# Substitutions in a minibinder against an ArsR-type protein

The target, an HTH arsR-type domain-containing protein from Pseudomonadota: MNTMIQAGAKSEQGRVFELAAELFAVLATPMRLQVLSALCEREKSVSELLAEIDTTQPNLSQHLAVLYRTGVVAKRKEGTQVIYRVQSEKAVALCRGVCTQIAIELDEPDALPPGQAISPAQIARPC

The starting design, a 79-residue minibinder: SEAERRLRALGRLMDRIRAWSEEAKAVLRASREELAGSSSSRTRRQARQDILNSQNNIALDASLLDAGRAKRDQIIREA

Backbone model:
């Protein structure tokens, strides 16, 4: 009993920083930030991501696998395609906020993936 | 001019941020209505989560728009 209570109390404080550190580690790669930024606008297939991000399919697939395994993105099959969408609100908020702030500071607003006003059909993914 | 080009590019990004803010406000309104109208514990828990996320996104977008306005003012001063 006391060991479990102590572990719970220690886990509460240490758990916040451990979970945050795990999230930061997932986000600490430019490729994964680019993927999240592109998905923030709307869900996309692997082909659509390859059209927007200068990388190879094996490299993109490796990073998508990390994002999926850690719960930052979700995926579904749609016919022969796999469609990815953002799942972690914390990851999206961090990526969008930090990347947009940096783009403004560097005077490089076009460095972010193309953005359009979100259509009503995409309202479930406010990013 | 260079300043005009920079202001147009910045303006496009700020328009995207405003669109993000409007979507978050729409989600906030819908989630508050869902919370008020639902008897389901699961639905109310989800609605409360959506309210918190939407409020955070609105605040984030406001701070990004502040940064955009500051950069705009800087570009104007430098022109």
């Amino acid at each position: 009993m006391n060991t479990m209570i102590q572990a719970g109390a220690k886990s509460e404080q240490g758990r916040v920083f451990e979970l945050a550190a795990e999230l930061f580690a997932v986000l600490a790669t430019p490729m994964r930030l680019q993927v999240l930024s592109a998905l923030c606008e709307r869900e996309k297939s692997v082909s659509e991501l390859l059209a927007e991000i200068d990388t190879t399919q094996p490299n993109l697939s490796q990073h998508l696998a990390v994002l999926y395994r850690t719960g930052v993105v979700a995926k579904r099959k749609e016919g022969t395609q796999v469609i990815y969408r953002v799942q972690s609100e914390k990851a999206v908020a961090l990526c969008r906020g930090v990347c947009t702030q940096i783009a403004i500071e560097l005077d490089e607003p076009d460095a972010l993936p193309p953005g359009q006003a979100i259509s009503p059909a995409q309202i479930a993914r406010p990013c | 001019s260079e300043a005009e080009r920079r202001l147009r590019a910045l303006g496009r990004l700020m328009d995207r941020i405003r669109a993000w803010s409007e979507e978050a406000k729409a989600v906030l309104r819908a989630s508050r209505e869902e919370l008020a109208g639902s008897s389901s514990s699961r639905t109310r828990r989800q609605a409360r989560q959506d309210i918190l996320n939407s409020q955070n996104n609105i605040a984030l977008d406001a701070s990004l728009l502040d940064a955009g306005r500051a950069k705009r003012d800087q570009i104007i001063r430098e022109a």

The site centered on a helical stretch of the target running through Glu89, Arg96, Gly97, Thr100 and Ile104. It continued past Asp107 and Asp110 into a proline-rich loop, with Cys40 and Glu41 alongside. The binder met it with two helices.

All structures and binding outcomes here were computed, not measured. Each design was compared with the parent sequence, the best one found up to that point.

## 1. N53D

Asn53, in the binder's second helix, rested against target Glu89. Replacing it with aspartate tightened the predicted grip, and N53D entered the parent sequence. Asp53 still touched Glu89, while binder Arg6 stopped packing on target Asp107. The contacts did not explain the gain, since neighboring acids would ordinarily repel.

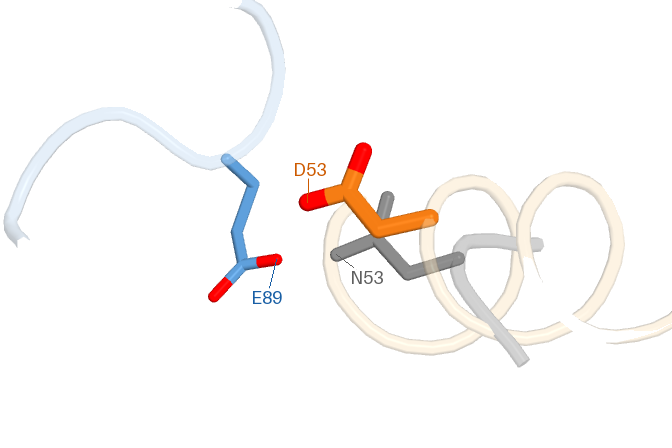
N53D beside target Glu89, with the old side chain gray, the new one orange and target residues blue. Here and below, any dashes link polar atoms that lie close in one sampled model; the text counts only contacts that most of the models share.

## 2. L10A/I17K/L64V

In the binder's first helix, Leu10 grazed target Ile104 and Pro109, and Ile17 lay on Thr100. Leu64, in the second, covered target Thr100 and Gln101. The substitutions seemed to hurt predicted binding badly and were discarded. No reliable pose emerged. Shrinking two leucines and adding a charge may have disrupted nonpolar packing, though their effects could not be separated.

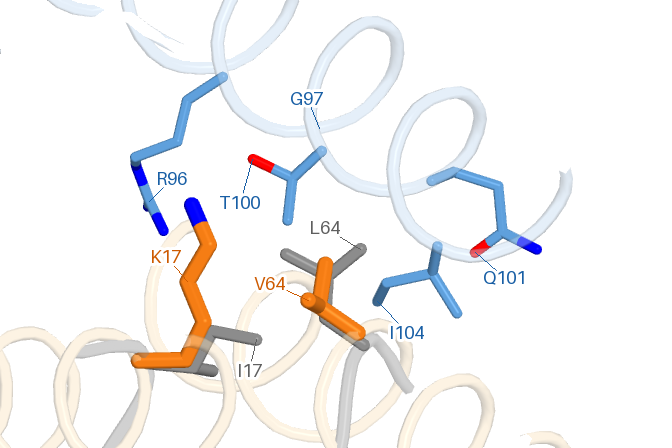
L64V and I17K laid onto the parent's pose, near target Thr100 and Gln101.

## 3. L10M/R12L/K71L

Besides Leu10, this design changed binder Arg12, salt-bridged to target Asp110, and Lys71, which lay on target Ile104 and Glu105 and hydrogen-bonded to the latter's backbone. It ranked far below the parent sequence in predicted binding and was dropped. Its placement was uncertain. Leucine side chains could make neither polar interaction, one possible cause.

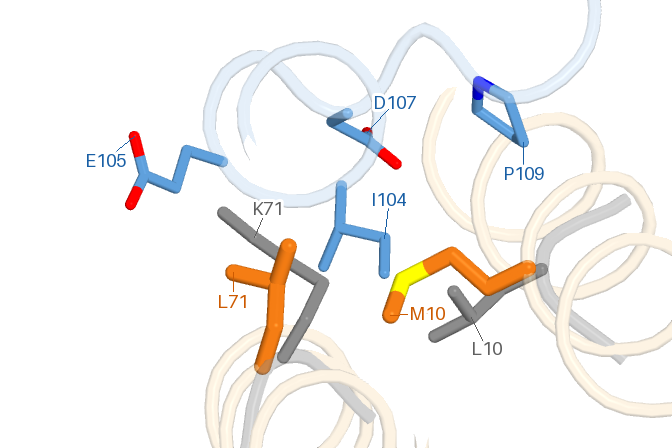
K71L and L10M laid onto the parent's pose, near target Ile104, Glu105 and Pro109.

## 4. A9K/E22R/D61N

Binder Ala9 brushed target Pro109 and Asp110, Glu22 had no lasting contact, and Asp61 formed a salt bridge with target Arg96. The variant was a discard, predicted to bind worse. Lys9 paired with Asp110, but binder Arg12 lost that partner. Asn61 scarcely reached Arg96, and binder Asn57 lost its hydrogen bond there too. Loosening the hold on Arg96 plausibly outweighed the new pairing.

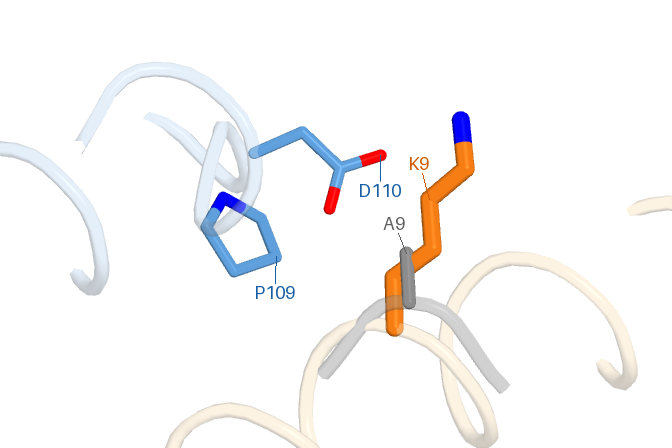
A9K beside target Pro109 and Asp110.

## 5. E23R

Glu23, in the binder's first helix, made no persistent contact with the target. Relative to the parent sequence, E23R strengthened the predicted association and was carried forward. Arg23 only skimmed target Glu41 and Ile118. Swapping a negative charge for a positive one near Glu41 may have helped even without a salt bridge.

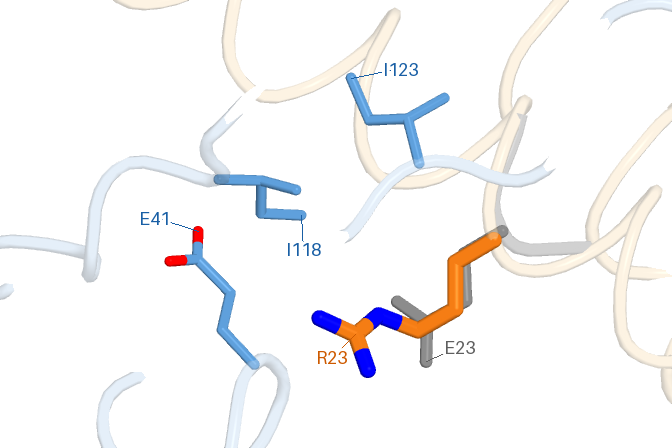
E23R with target Glu41, Ile118 and Ile123.

## 6. L10H/L13I/K71E

Binder Leu13 nestled among target Thr100, Ile104 and Pro109, with Leu10 at the edge of that patch and Lys71 against Ile104 and Glu105. The bottom line was much poorer predicted binding, so the parent sequence stayed. The model could not settle on a pose. An acid beside Glu105 or altered packing around Ile104 could each have contributed.

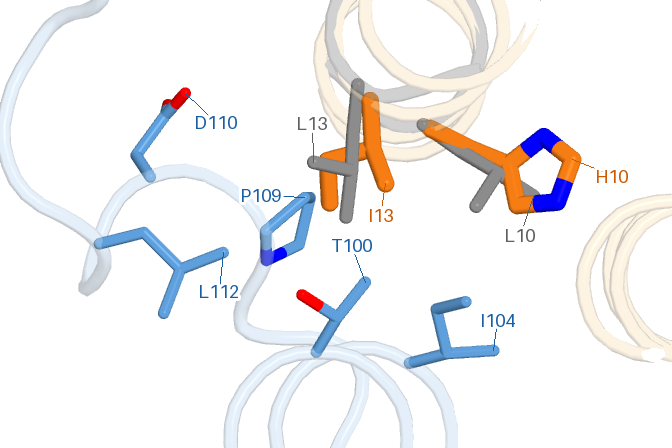
L13I and L10H laid onto the parent's pose, near target Thr100, Ile104 and Pro109.

## 7. L13W

Here binder Leu13 alone was changed, at its seat on target Thr100, Ile104 and Pro109. Tryptophan greatly loosened the predicted grip and was rejected. No dependable complex was obtained, suggesting that the large indole ring did not fit the space leucine had filled.

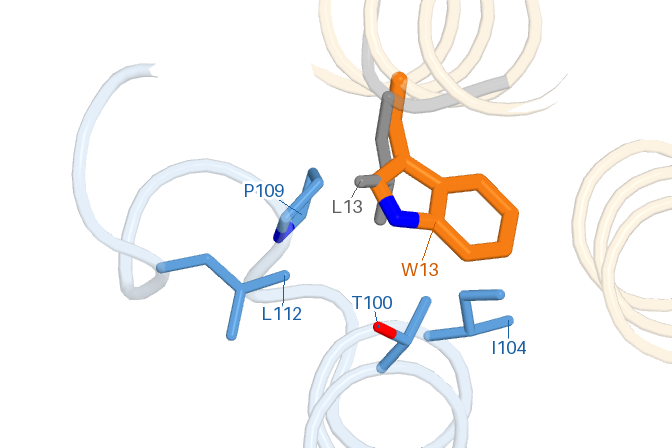
L13W laid onto the parent's pose, among target Thr100, Ile104, Pro109 and Leu112.

## 8. R16S/W20E/R23E

Binder Arg16 paired with target Glu41, hydrogen-bonded to the Pro113 backbone and touched Gly115. Trp20 lay on target Cys40, Glu41 and Arg96, also hydrogen-bonding to Glu41, which Arg23 grazed. The substitutions appeared very harmful to predicted binding and were not kept. With no trustworthy pose, the cause could only be inferred: Glu41 had lost its partners and would have faced new acids.

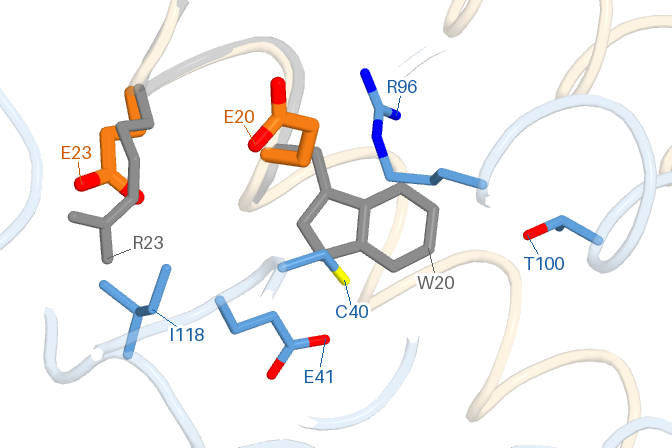
W20E and R23E laid onto the parent's pose, near target Cys40, Glu41 and Arg96.

## 9. L10E

Binder Leu10 made only glancing contact with target Ile104 and Pro109. With L10E, the design fell far below the parent sequence in predicted binding and was set aside. It had no well-defined pose. Such light contacts hardly explained the loss, but a charge may have been costly beside this nonpolar patch, or leucine may have supported the binder's own fold.

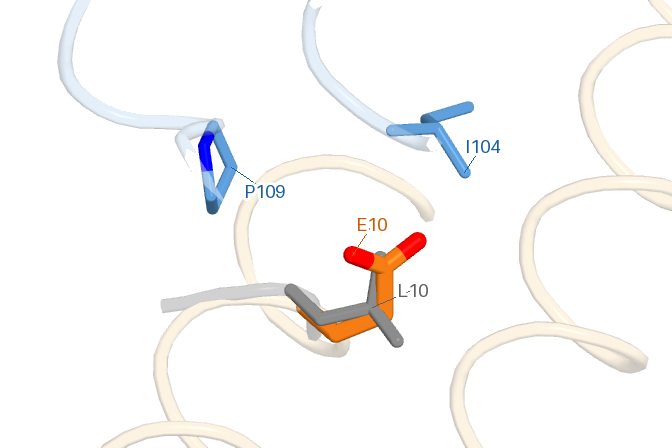
L10E laid onto the parent's pose, beside target Ile104 and Pro109.

## 10. R5E/A9R/S39G

Binder Arg5 and the loop residue Ser39 had no regular target contacts, while Ala9 lightly touched target Pro109 and Asp110. The variant was a keeper, predicted to bind better, and all three substitutions joined the parent sequence. Arg9 formed a salt bridge with Asp110, whereas Glu5 and Gly39 stayed clear of the target. That bridge was a plausible contributor, but A9R was not tested alone, and Lys9 had made a similar one in the unsuccessful design 4.

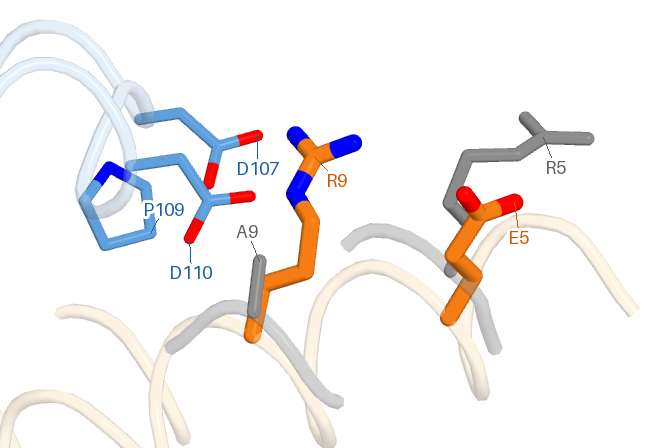
A9R and R5E with target Asp107, Pro109 and Asp110.

## 11. L60F

Leu60, in the binder's second helix, sat on target Ala93 and Gly97. Compared with the parent sequence, L60F sharply weakened the predicted association and was dropped. Phe60 touched only Ala93, and binder Trp20 lost contact with target Cys40. Small target residues let helices approach closely, and the rigid ring probably interfered with that fit.

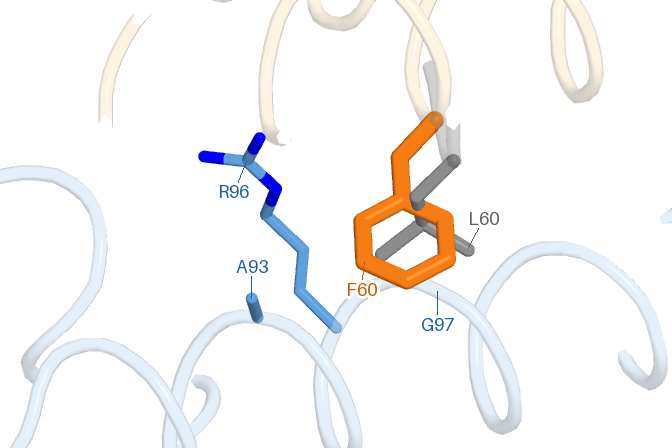
L60F against target Ala93, Arg96 and Gly97.

## 12. R16L

Binder Arg16 linked target Glu41 and the Pro113 backbone through a salt bridge and a hydrogen bond. The result of R16L was far poorer predicted binding, and arginine was retained. Leu16 merely rested on target Gly115, and binder Trp20 came away from target Thr100. Arginine's long reach and charged tip apparently mattered more than nonpolar contact here.

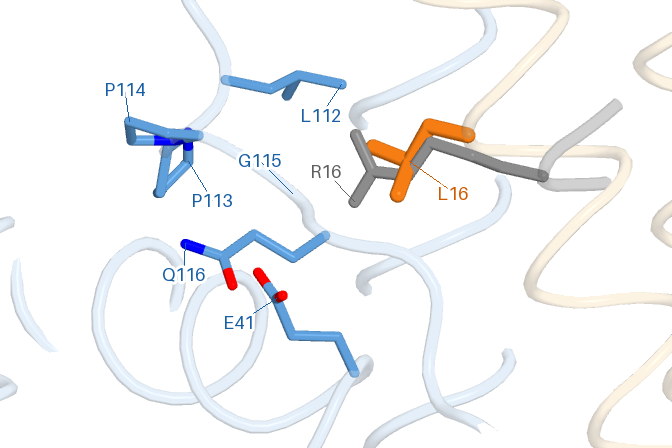
R16L near target Glu41, Pro113 and Gly115.

## 13. R9M/R23V/L64I

Binder Arg9 paired with target Asp110, Arg23 brushed Glu41, and Leu64 spanned Gly97, Thr100 and Gln101. These substitutions left the predicted grip much looser and were abandoned. No convincing pose was found. Removing positive charges near target acids was one candidate cause. Another was placing a beta-branched residue, bulky near the backbone, at position 64, as in design 2.

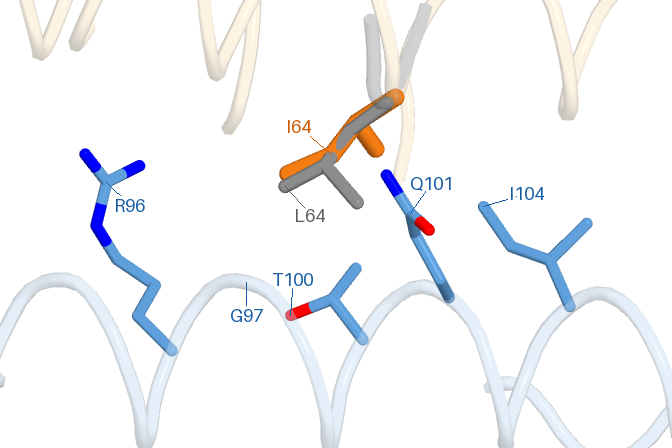
L64I beside target Gly97, Thr100 and Gln101.

## 14. L13I

In the parent sequence, binder Leu13 contacted target Thr100, Ile104, Pro109 and Leu112. L13I on its own seemed to hurt predicted binding and was not adopted. Ile13 touched target Ala103 and Ile104 instead, and binder Leu10 settled onto Ile104. Binder Arg9 lost its bridge to Asp110, and Trp20 let go of Glu41. Together with L13W, this suggested that the pocket needed leucine's shape as well as its hydrophobicity.

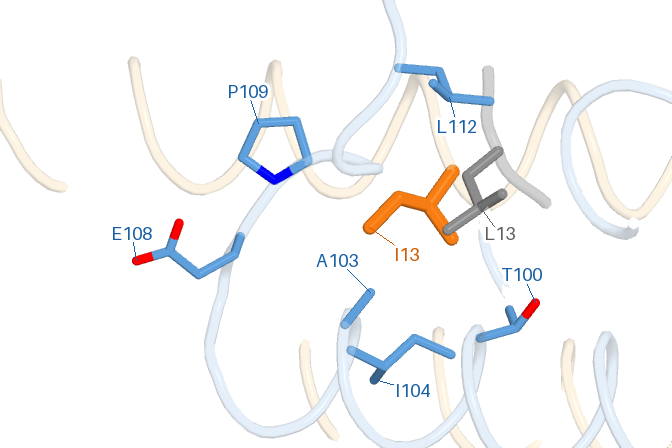
L13I among target Thr100, Ala103, Ile104, Pro109 and Leu112.

## 15. D53E

Binder Asp53 lay against target Glu89. With D53E, the design ranked below the parent sequence in predicted binding, so aspartate stayed. Glu53 kept the same contact and charge. Its extra length may have been unfavorable, though the contacts gave no clear reason.

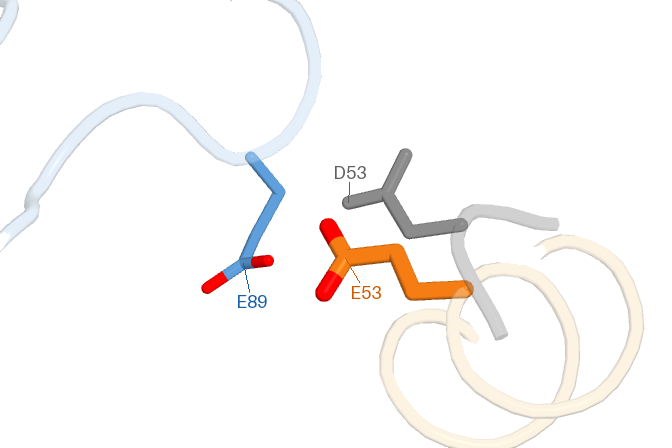
D53E beside target Glu89.

## 16. W20E

Binder Trp20 covered target Cys40, Glu41, Arg96 and Thr100 and donated a hydrogen bond to Glu41. The W20E variant was a discard, predicted to bind far worse. Glu20 touched only Arg96, and binder Ile17 lost target Thr100, although Leu10 gained packing on Ile104. Glutamate evidently could not replace the indole's broad surface and hydrogen bond donor, even beside a positive residue.

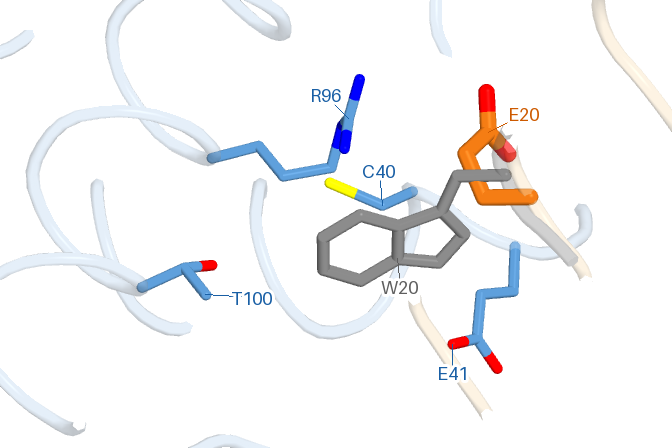
W20E with target Cys40, Glu41, Arg96 and Thr100.

## 17. R6N/R23L/N57Y

Binder Arg6 was salt-bridged to target Asp107, Arg23 skimmed Glu41, and Asn57 hydrogen-bonded to Arg96. Against the parent sequence, the substitutions greatly weakened the predicted association and were rejected.

The binder shifted. Tyr57 hydrogen-bonded to target Glu89 and packed from there to Arg96, Leu23 reached Ile118 and Ser119, and Leu60 met Arg96. Meanwhile Asn6 scarcely touched Asp107, Arg9 and Arg16 lost their salt bridges, and Trp20 left Cys40. The new packing apparently did not repay those losses.

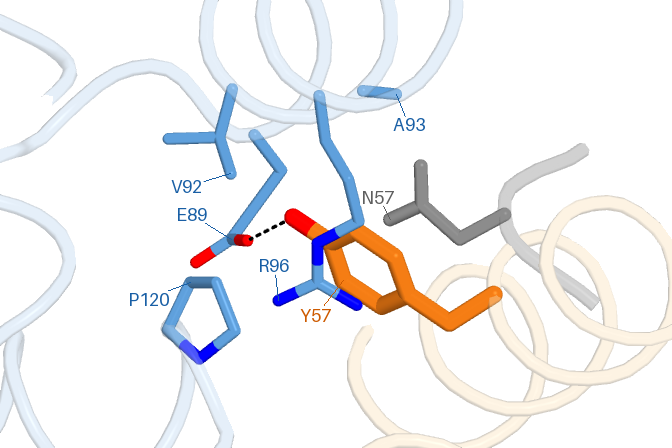
N57Y near target Glu89, Val92, Ala93 and Arg96.

## 18. D53R

Binder Asp53, still against target Glu89, was changed to arginine. The upshot was poorer predicted binding, and the parent sequence stood. Arg53 touched Glu89 without forming a salt bridge. Since both glutamate and arginine fell short, a compact side chain may have been preferred, though size could not explain aspartate's advantage over asparagine.

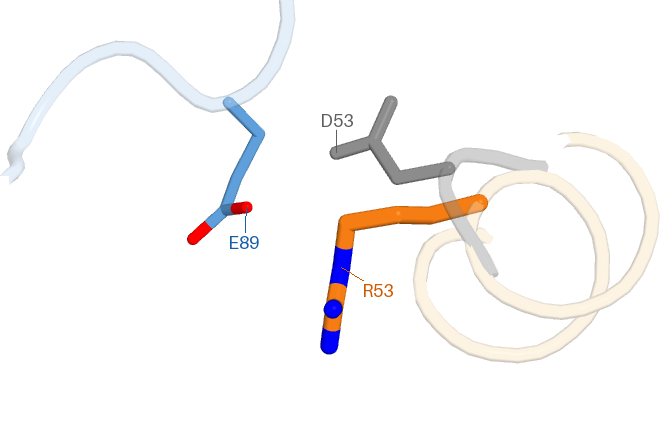
D53R beside target Glu89.

## The resulting binder

The best design overall was design 10: SEAEERLRRLGRLMDRIRAWSERAKAVLRASREELAGSGSSRTRRQARQDILDSQNNIALDASLLDAGRAKRDQIIREA

It carried R5E/A9R/E23R/S39G/N53D, had a confidently modelled interface and was predicted to bind far better than the starting design.

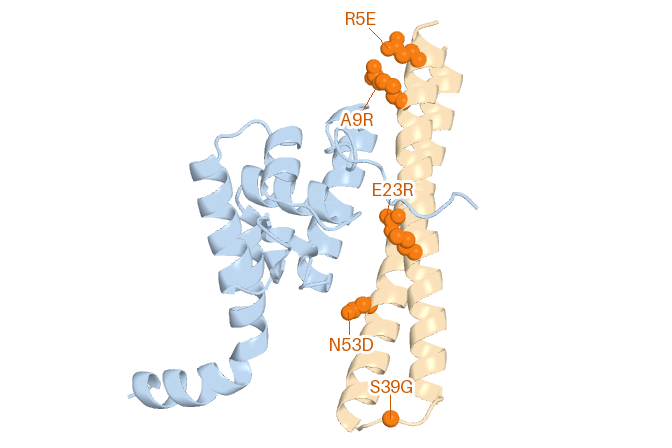
The final complex, with the target pale blue, the binder pale orange and side chains that differ from the start as orange spheres.

## What the target wants from a binder

The predictions favored a closely fitted core: binder Leu13 in the pocket of target Thr100, Ile104, Pro109 and Leu112, Leu60 over Ala93 and Gly97, and Trp20 across Cys40, Glu41, Arg96 and Thr100. Binder Ile17, Leu64, Ala67 and Lys71 extended this packing, but none was tested alone.

Around the core, they favored positive side chains facing the target's acids: Arg16 at Glu41 with Arg23 nearby and, on less direct evidence, Arg6 at Asp107 and Arg9 at Asp110. Binder Asp61 and Asn57 held target Arg96. Position 53 was the exception to charge matching, with aspartate preferred beside Glu89.

The predictions argued against aromatic rings at binder positions 13 and 60, beta branching at 13, acids at 10 and 20, longer charged side chains at 53, and trading Arg16's polar contacts for nonpolar ones.